Biochemist: The target is ribosome-binding factor A from an unclassified Spirochaetota bacterium, and the binder is a 78-residue minibinder.

Target sequence: MKYKSERIKTLIIEEVMKIITLGEVKDPRIPRIMTISRITLSKDLHYCHLYFTTIGDKADINKAVNGLNSAAGFFQKIIGERLQLRFTPKIEFRYDEEEEKAFQLDKTLAQIENERREREQKEAKDNSQNEEEE

Starting binder: SKERIRRFLKKFIKMLIKPEEKFGFPAELREYLLEIYKMSSEDVSIEEIIEKIEELKKNASKSTKDILELFLEILKSN

This is the structural model for those sequences.
Amino acid sequence: MKYKSERIKTLIIEEVMKIITLGEVKDPRIPRIMTISRITLSKDLHYCHLYFTTIGDKADINKAVNGLNSAAGFFQKIIGERLQLRFTPKIEFRYDEEEEKAFQLDKTLAQIENERREREQKEAKDNSQNEEEE
Amino acid sequence: SKERIRRFLKKFIKMLIKPEEKFGFPAELREYLLEIYKMSSEDVSIEEIIEKIEELKKNASKSTKDILELFLEILKSN
């Protein structure tokens, strides 16, 4: 039971990634380079949430969410056909906020480290004005 | 940021190559993505990755070339 559910999740991710990457969906709001970071599938197999990340700003992300969800019926149809599912779950795309939070933390830490390096480099320059070797 | 783009591309490629025998993904594309993934996991510059993709693109099929151009667009815009 648990093993079969995880297999279905893997197959759905693979098929969605293929459809998007190969350009089988024609909505220009949908980025062809994106990653499915997490999937949830309800126990009754009626509902599927796909969490994604992509490169871009907030406006790009909003376009992607809208484009992907406007095409949700297309994804559901193709997945049902290709995976030969008796019942194909209804698909919803969500942006992965946890991945974004992790990225923003890393960015902040890198900025702090760069500021520290700039101060140390500036201090080294000031010292070298007094005939200190580099 | 170059580091965000590098991390994102590594995750994207890793996802595509992991279930390698599935769903008729073009073998040429998968092979090229594996080469790029190996390179991106090394201490090489974004410019070197761009050069590799340009090289792979020269002999790629139309569908593979289209995807490689998308990678170049992302890498070059930042």
């Amino acid at each position: 039971m648990k093993y079969k559910s995880e297999r279905i999740k893997t197959l759905i991710i693979e098929e969605v990634m293929k459809i998007i990457t190969l350009g089988e969906v024609k909505d220009p709001r949908i980025p062809r380079i994106m990653t499915i970071s997490r999937i949830t599938l309800s126990k009754d197999l009626h509902y599927c949430h796909l969490y994604f990340t992509t490169i871009g700003d907030k406006a790009d992300i909003n376009k992607a969410v809208n484009g992907l969800n406007s095409a949700a019926g297309f994804f559901q149809k193709i997945i049902g056909e290709r995976l030969q599912l008796r019942f194909t779950p209804k698909i919803e795309f969500r942006y992965d906020e946890e991945e974004e939070k992790a990225f923003q933390l890393d960015k902040t830490l890198a900025q702090i480290e760069n500021e520290r390096r700039e101060r140390e480099q500036k201090e080294a320059k000031d010292n070298s004005q007094n005939e200190e070797e580099e | 940021s170059k580091e965000r783009i590098r991390r994102f591309l590594k995750k994207f490629i890793k996802m595509l190559i992991k279930p390698e025998e599935k769903f008729g993904f073009p073998a040429e594309l998968r092979e090229y993505l594996l080469e790029i993934y190996k390179m991106s996991s090394e201490d090489v510059s974004i410019e070197e990755i761009i050069e590799k993709i340009e090289e792979l693109k020269k002999n790629a099929s139309k569908s593979t070339k289209d995807i490689l151009e998308l990678f170049l667009e992302i890498l070059k815009s930042n």

Where is the site?

Structural biologist: It spans the target helix bearing Glu14, Met17 and Thr21, the stretch from Arg32 to Ile36, Thr53 to Ile55, and a helix running through Glu99 to Asp106. The binder faces it mainly with helices 1 and 4. All structures and binding effects here are computed and would need confirming by experiment.

Biochemist: The starting design is the current lead. Does Lys22Arg bind more poorly, as a colleague thinks?

Structural biologist: No, predicted binding is comparable, so the lead stays. In helix 1, Lys22 has no steady contact. Arginine forms a salt bridge with target Glu14 but also approaches target Arg7, whose like charge may cancel the gain.

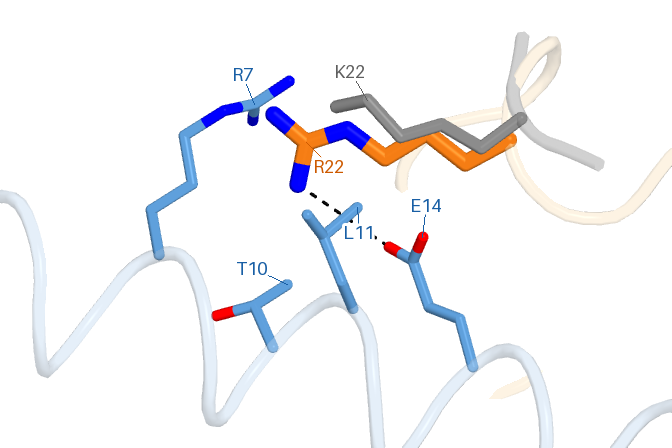
Lys22Arg near target Arg7 and Glu14, with the old side chain gray, the new one orange and target residues blue. The close-ups each come from a single predicted structure, whose polar contacts are dashed; some don't hold up in repeat predictions, and the text doesn't count them.

Biochemist: Compare Phe12Ile+Leu29Ile with the current lead: which binds more tightly?

Structural biologist: The lead, by prediction. Phe12 in helix 1 rests against target Met17, Ile33 and Met34, while Leu29 in helix 2 has no steady contact. The variant cannot be placed reliably, and either edit could be responsible.

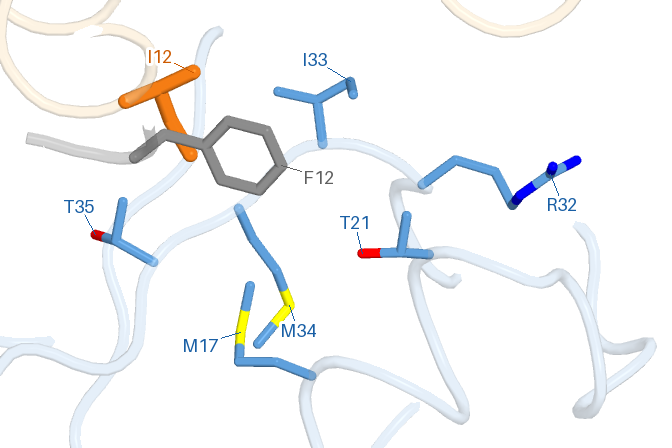
Phe12Ile beside target Met17, Ile33 and Met34.

Biochemist: Would Phe8Glu be preferred over the current lead?

Structural biologist: No, neither is predicted to bind better, and the edit is dropped. Phe8 in helix 1 touches target Ile33, Met34, Thr54 and Ile55. Glutamate loses Ile33 and Met34, but both it and binder Lys11 hydrogen-bond to target Thr53, perhaps compensating.

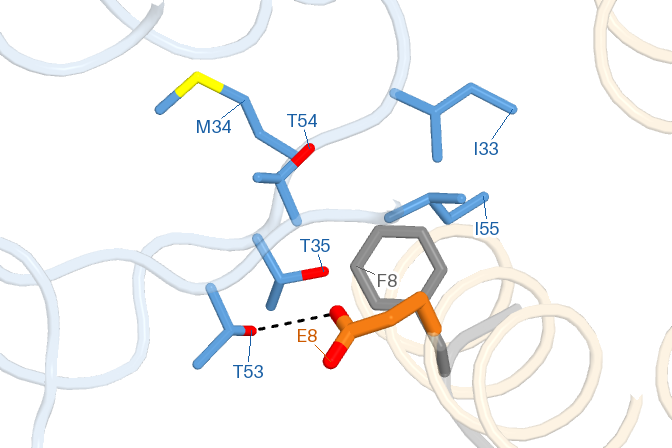
Phe8Glu with target Ile33, Met34 and Thr53 to Ile55.

Biochemist: Does Phe12Tyr make a better or a worse binder?

Structural biologist: Neither in the model, so Phe12 stays. Tyrosine keeps the ring and its contacts with target Met17, Ile33 and Met34, and the hydroxyl brings no apparent benefit. Binder Phe25 loses touch with target Lys18.

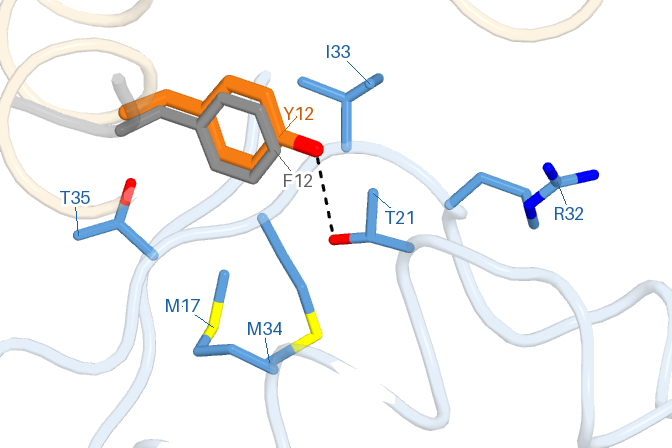
Phe12Tyr beside target Met17, Ile33 and Met34.

Biochemist: Is my colleague right that Lys22Asp+Phe71Tyr weakens binding?

Structural biologist: Yes, as predicted, and its placement is uncertain. Aspartate could repel target Glu14, while tyrosine adds a polar group where Phe71, in helix 4, meets hydrophobic target Ile33. The two effects cannot be separated.

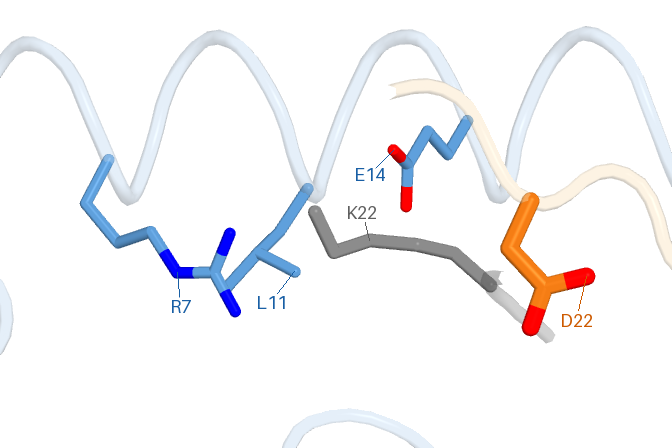
Lys22Asp near target Arg7, Leu11 and Glu14.

Biochemist: Which holds the target more tightly, Phe25Asp or the current lead?

Structural biologist: The lead is expected to. Phe25, in a binder loop, lies against target Lys18, Thr21 and Leu22. With aspartate no dependable complex emerges, possibly because a small charged group cannot replace that nonpolar surface.

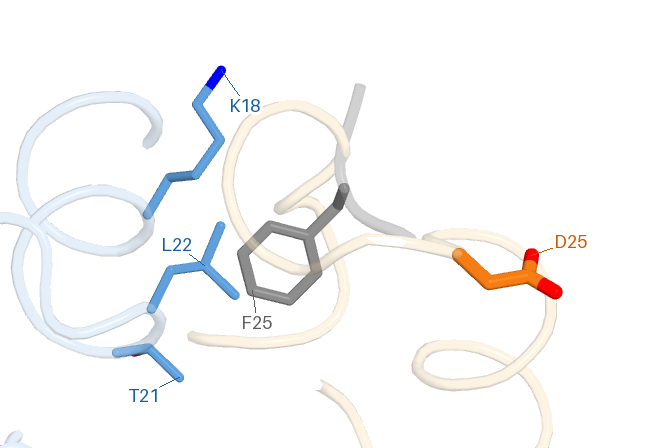
Phe25Asp laid onto the earlier design's pose, with target Lys18, Thr21 and Leu22.

Biochemist: Would Phe25Glu be preferable to the current lead?

Structural biologist: No, the lead is predicted to bind better, and this variant's position is also uncertain. Extra length does not rescue the acid, despite target Lys18 nearby, suggesting that the ring's hydrophobic contact matters more.

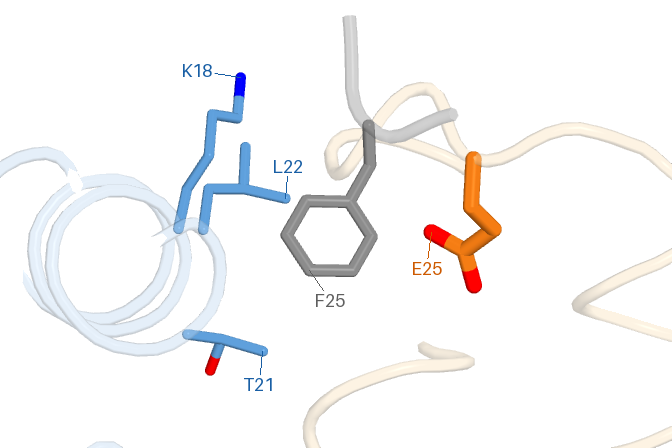
Phe25Glu with target Lys18, Thr21 and Leu22.

Biochemist: Is Leu29Gln a better or a worse binder?

Structural biologist: A worse one, computationally, with no trustworthy binding arrangement. Leu29 makes no steady target contact, so the contacts don't explain this. It may support the binder's own fold.

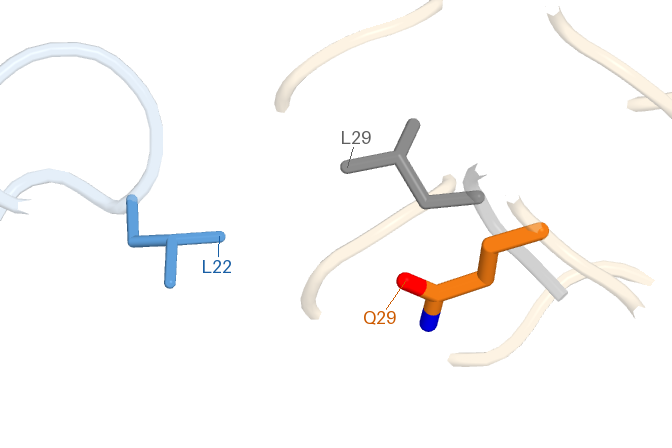
Leu29Gln laid onto the earlier design's pose, near target Leu22.

Biochemist: My colleague expects Pro19Ser to bind more poorly. Does it?

Structural biologist: No, it is predicted to bind more strongly and becomes the current lead. Pro19 leans on target Glu14, which serine only grazes. However, binder Lys22 now bridges to Glu14, and binder Phe23 gains target Met17 and Thr21, although contacts loosen at binder Phe12, Met15 and Phe25. Removing proline may let helix 1 settle differently.

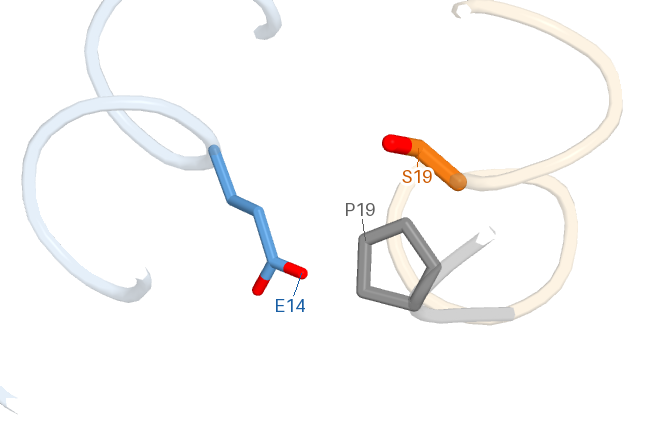
Pro19Ser beside target Glu14.

Biochemist: Between Asp66Gln and the current lead, which binds more tightly?

Structural biologist: The lead, in the prediction. Asp66 in helix 4 forms a salt bridge with target Arg32. Neutral glutamine makes no lasting contact, so the lost charge pair is the likely cost.

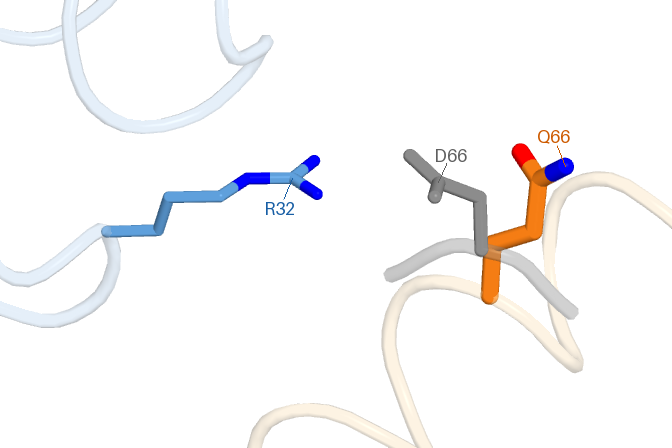
Asp66Gln near target Arg32.

Biochemist: Would Phe23Met be favored over the current lead?

Structural biologist: Yes, predicted binding is far better, and it takes over as lead. At the end of helix 1, methionine touches the same target Met17, Lys18 and Thr21 as the ring, but its flexibility may allow a closer fit. Binder Met15 gains target Ile13, while binder Lys22 meets target Lys18 and shifts its salt bridge from target Glu14 to Glu15.

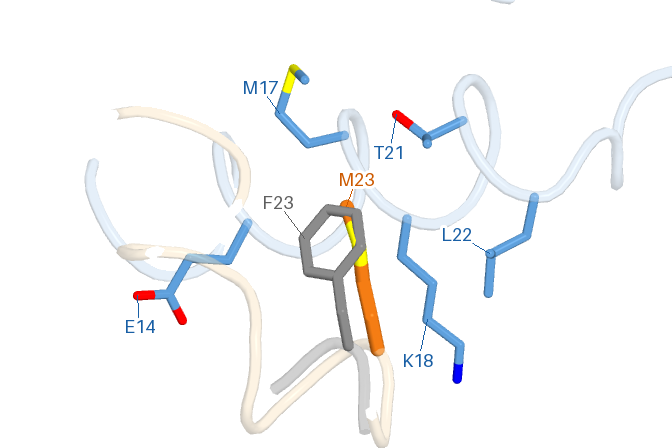
Phe23Met with target Met17, Lys18 and Thr21.

Biochemist: Does Leu70Met make the binder better or worse?

Structural biologist: Far worse, by prediction. Leu70 in helix 4 sits against target Arg32 and Ile33. Methionine keeps both and adds target Thr21, so the contacts don't account for the loss. Leucine's branched shape may simply fit better.

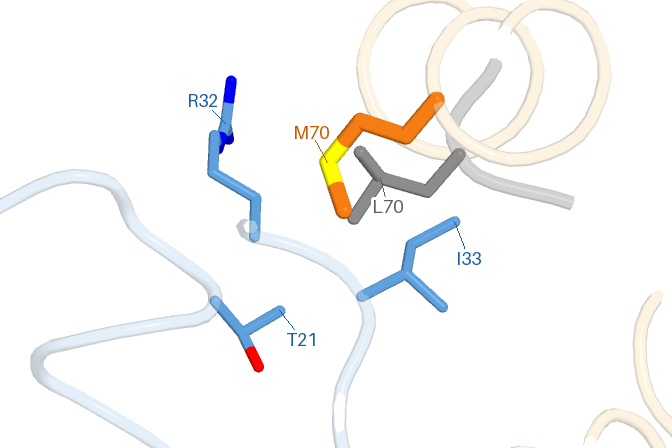
Leu70Met with target Thr21, Arg32 and Ile33.

Biochemist: Does Lys22Arg weaken the current lead, as my colleague suspects?

Structural biologist: No, it is predicted to strengthen binding and is carried forward. Lysine bridges to target Glu15, whereas arginine's broad guanidinium group pairs with both Glu14 and Glu15. Unlike in the first round, it avoids target Arg7, perhaps because Ser19 and Met23 have changed its surroundings.

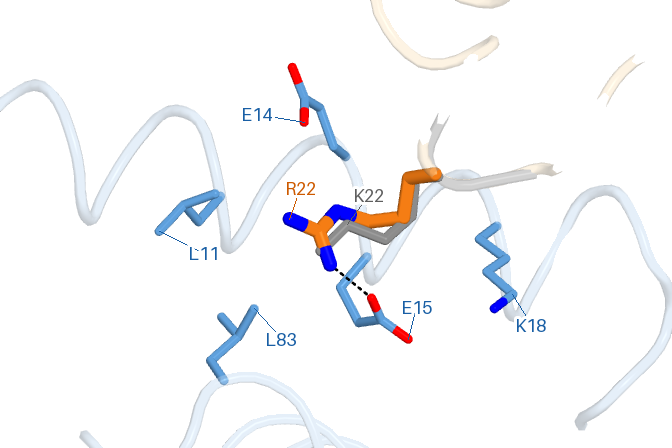
Lys22Arg with target Glu14, Glu15 and Lys18.

Biochemist: Compare Ile67Phe with the current lead: which is tighter?

Structural biologist: The lead, by a large computed margin. Ile67 in helix 4 just brushes target Thr21 and Leu22. Phenylalanine presses against them, but binder Leu16 loses Thr21 and binder Asp66 loses its bridge to target Arg32. The ring may wedge the surfaces apart.

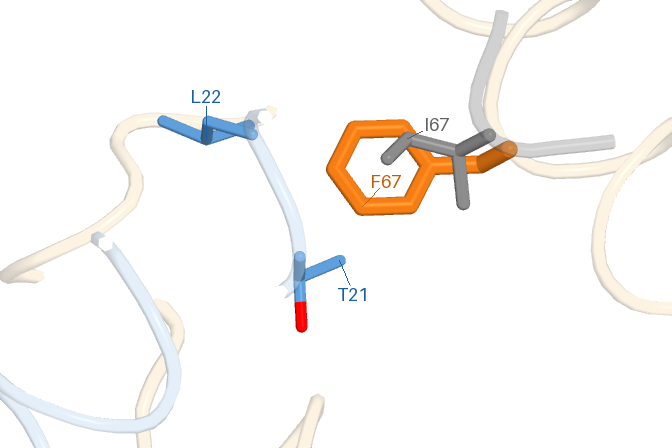
Ile67Phe beside target Thr21 and Leu22.

Biochemist: Would Phe12Leu+Leu70Phe be preferred for engaging the target?

Structural biologist: No, the lead is predicted to bind far better, and the variant has no reliable placement. Phe12 now meets target Met34 and Thr35, and Leu70 meets target Arg32 and Ile33. Shrinking one or enlarging the other could spoil the fit.

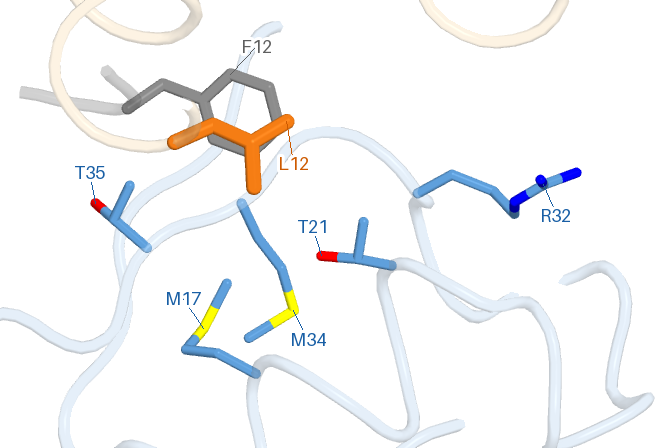
Phe12Leu with target Met17, Met34 and Thr35.

Biochemist: Is binding better or worse with Leu16Tyr?

Structural biologist: Far worse in the model, which finds no convincing complex. Leu16 in helix 1 nestles against target Thr21, where there is probably little room for a large ring with a polar tip.

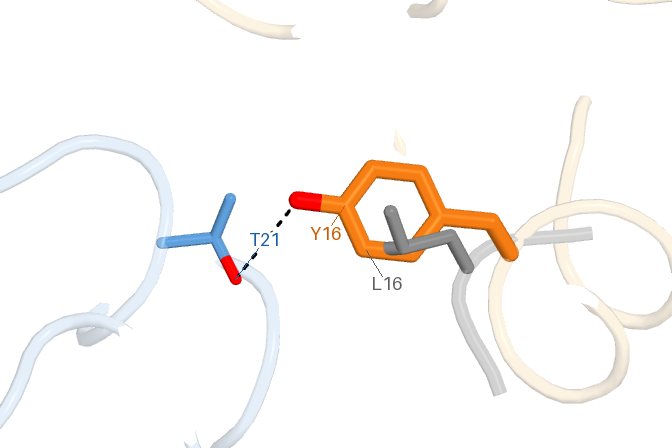
Leu16Tyr beside target Thr21.

Biochemist: Does Arg7Glu+Met23Arg bind more poorly, as my colleague believes?

Structural biologist: Yes, far more poorly, by prediction. Binder Arg7 in helix 1 bridges to target Glu99 and Asp106 and lies against target Phe103, all of which glutamate loses. Arginine at 23 trades methionine's packing for a backbone hydrogen bond to target Lys18. Either loss could matter.

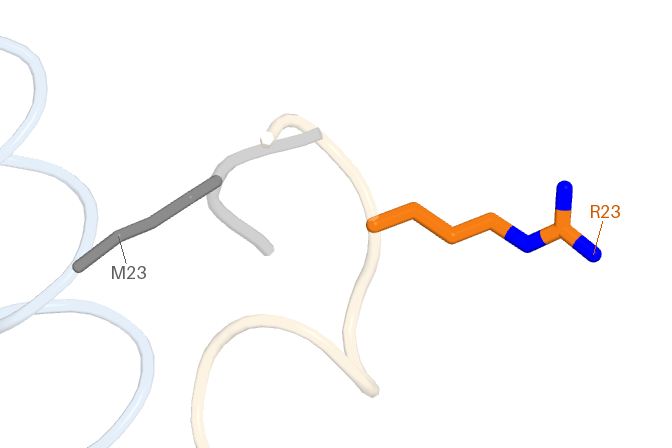
Met23Arg, with the old binder laid onto the new pose and no target residue close enough to draw.

Biochemist: Which binds more tightly, Arg22Glu+Asp66Asn or the current lead?

Structural biologist: The lead is predicted to, by far. Glutamate replaces the salt bridges to target Glu14 and Glu15 with like charges, and asparagine loses the bridge to target Arg32. Both plausibly hurt, in unknown shares.

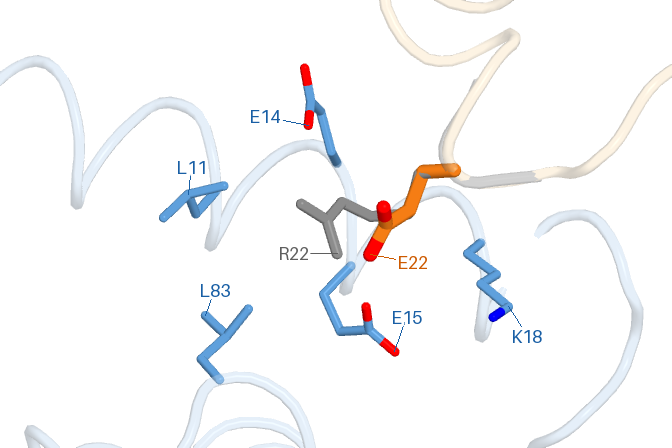
Arg22Glu with target Glu14, Glu15 and Lys18.

Biochemist: Would Lys11Met+Ile13Leu be preferred over the current lead?

Structural biologist: Yes, it is predicted to bind better and becomes the lead. Methionine stays against target Glu99 but gives up lysine's salt bridge, while binder position 13, also in helix 1, has no steady contact before or after. Binder Phe8 gains target Thr53, and binder Phe12 regains target Met17. The helix may seat better, but neither edit can be credited alone.

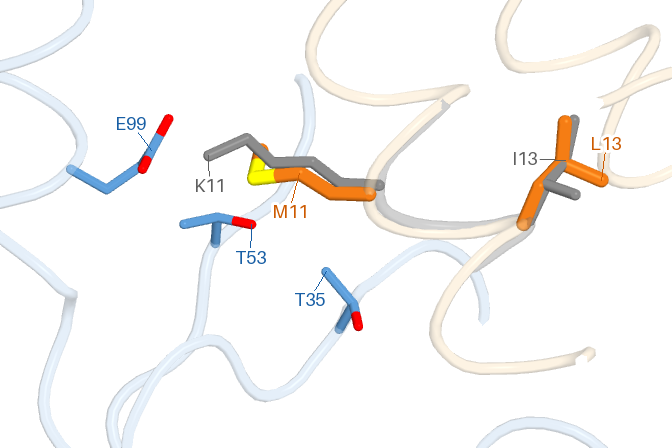
Lys11Met+Ile13Leu with target Thr35, Thr53 and Glu99.

Biochemist: Which design is best overall?

Structural biologist: That one, with Lys11Met+Ile13Leu+Pro19Ser+Lys22Arg+Phe23Met. It is predicted to bind far better than the start, with a confidently modelled interface.

Final binder: SKERIRRFLKMFLKMLIKSEERMGFPAELREYLLEIYKMSSEDVSIEEIIEKIEELKKNASKSTKDILELFLEILKSN

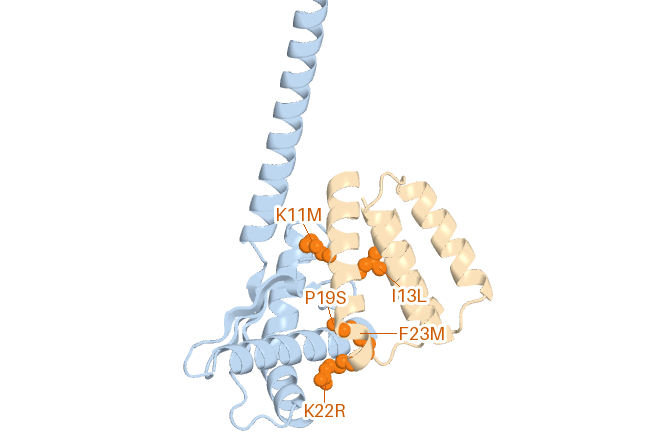
The whole final complex, with the target pale blue, the binder pale orange and side chains that differ from the start as orange spheres.

Biochemist: So what does this target want from a binder?

Structural biologist: The predictions favor a hydrophobic center flanked by matched charges. Binder Phe8, Phe12, Met15, Leu16 and Met23 cover the target around Met17, Thr21 and Met34, while Leu70 and Ile74 meet target Arg32 and Ile33. Position 23 prefers flexible methionine to phenylalanine, 19 prefers serine to proline, 12 accepts either ring tried, and 8 tolerates glutamate. Methionine at 11 is favored together with leucine at 13.

For charges, they favor arginine at binder 22 facing target Glu14 and Glu15, once Ser19 and Met23 are present, and aspartate at 66 facing target Arg32. Binder Arg4 and Arg7 pair with target Glu99, Glu100 and Asp106, though neither is tested alone.

They disfavor bulky rings at binder 16 and 67, methionine at 70, glutamine at 29 and, at least in the starting design, acids at 25. Acids at 7 or 22 also look unfavorable, but appear only in paired edits. Touching more of the target is not enough if the fit or the charge pairs suffer.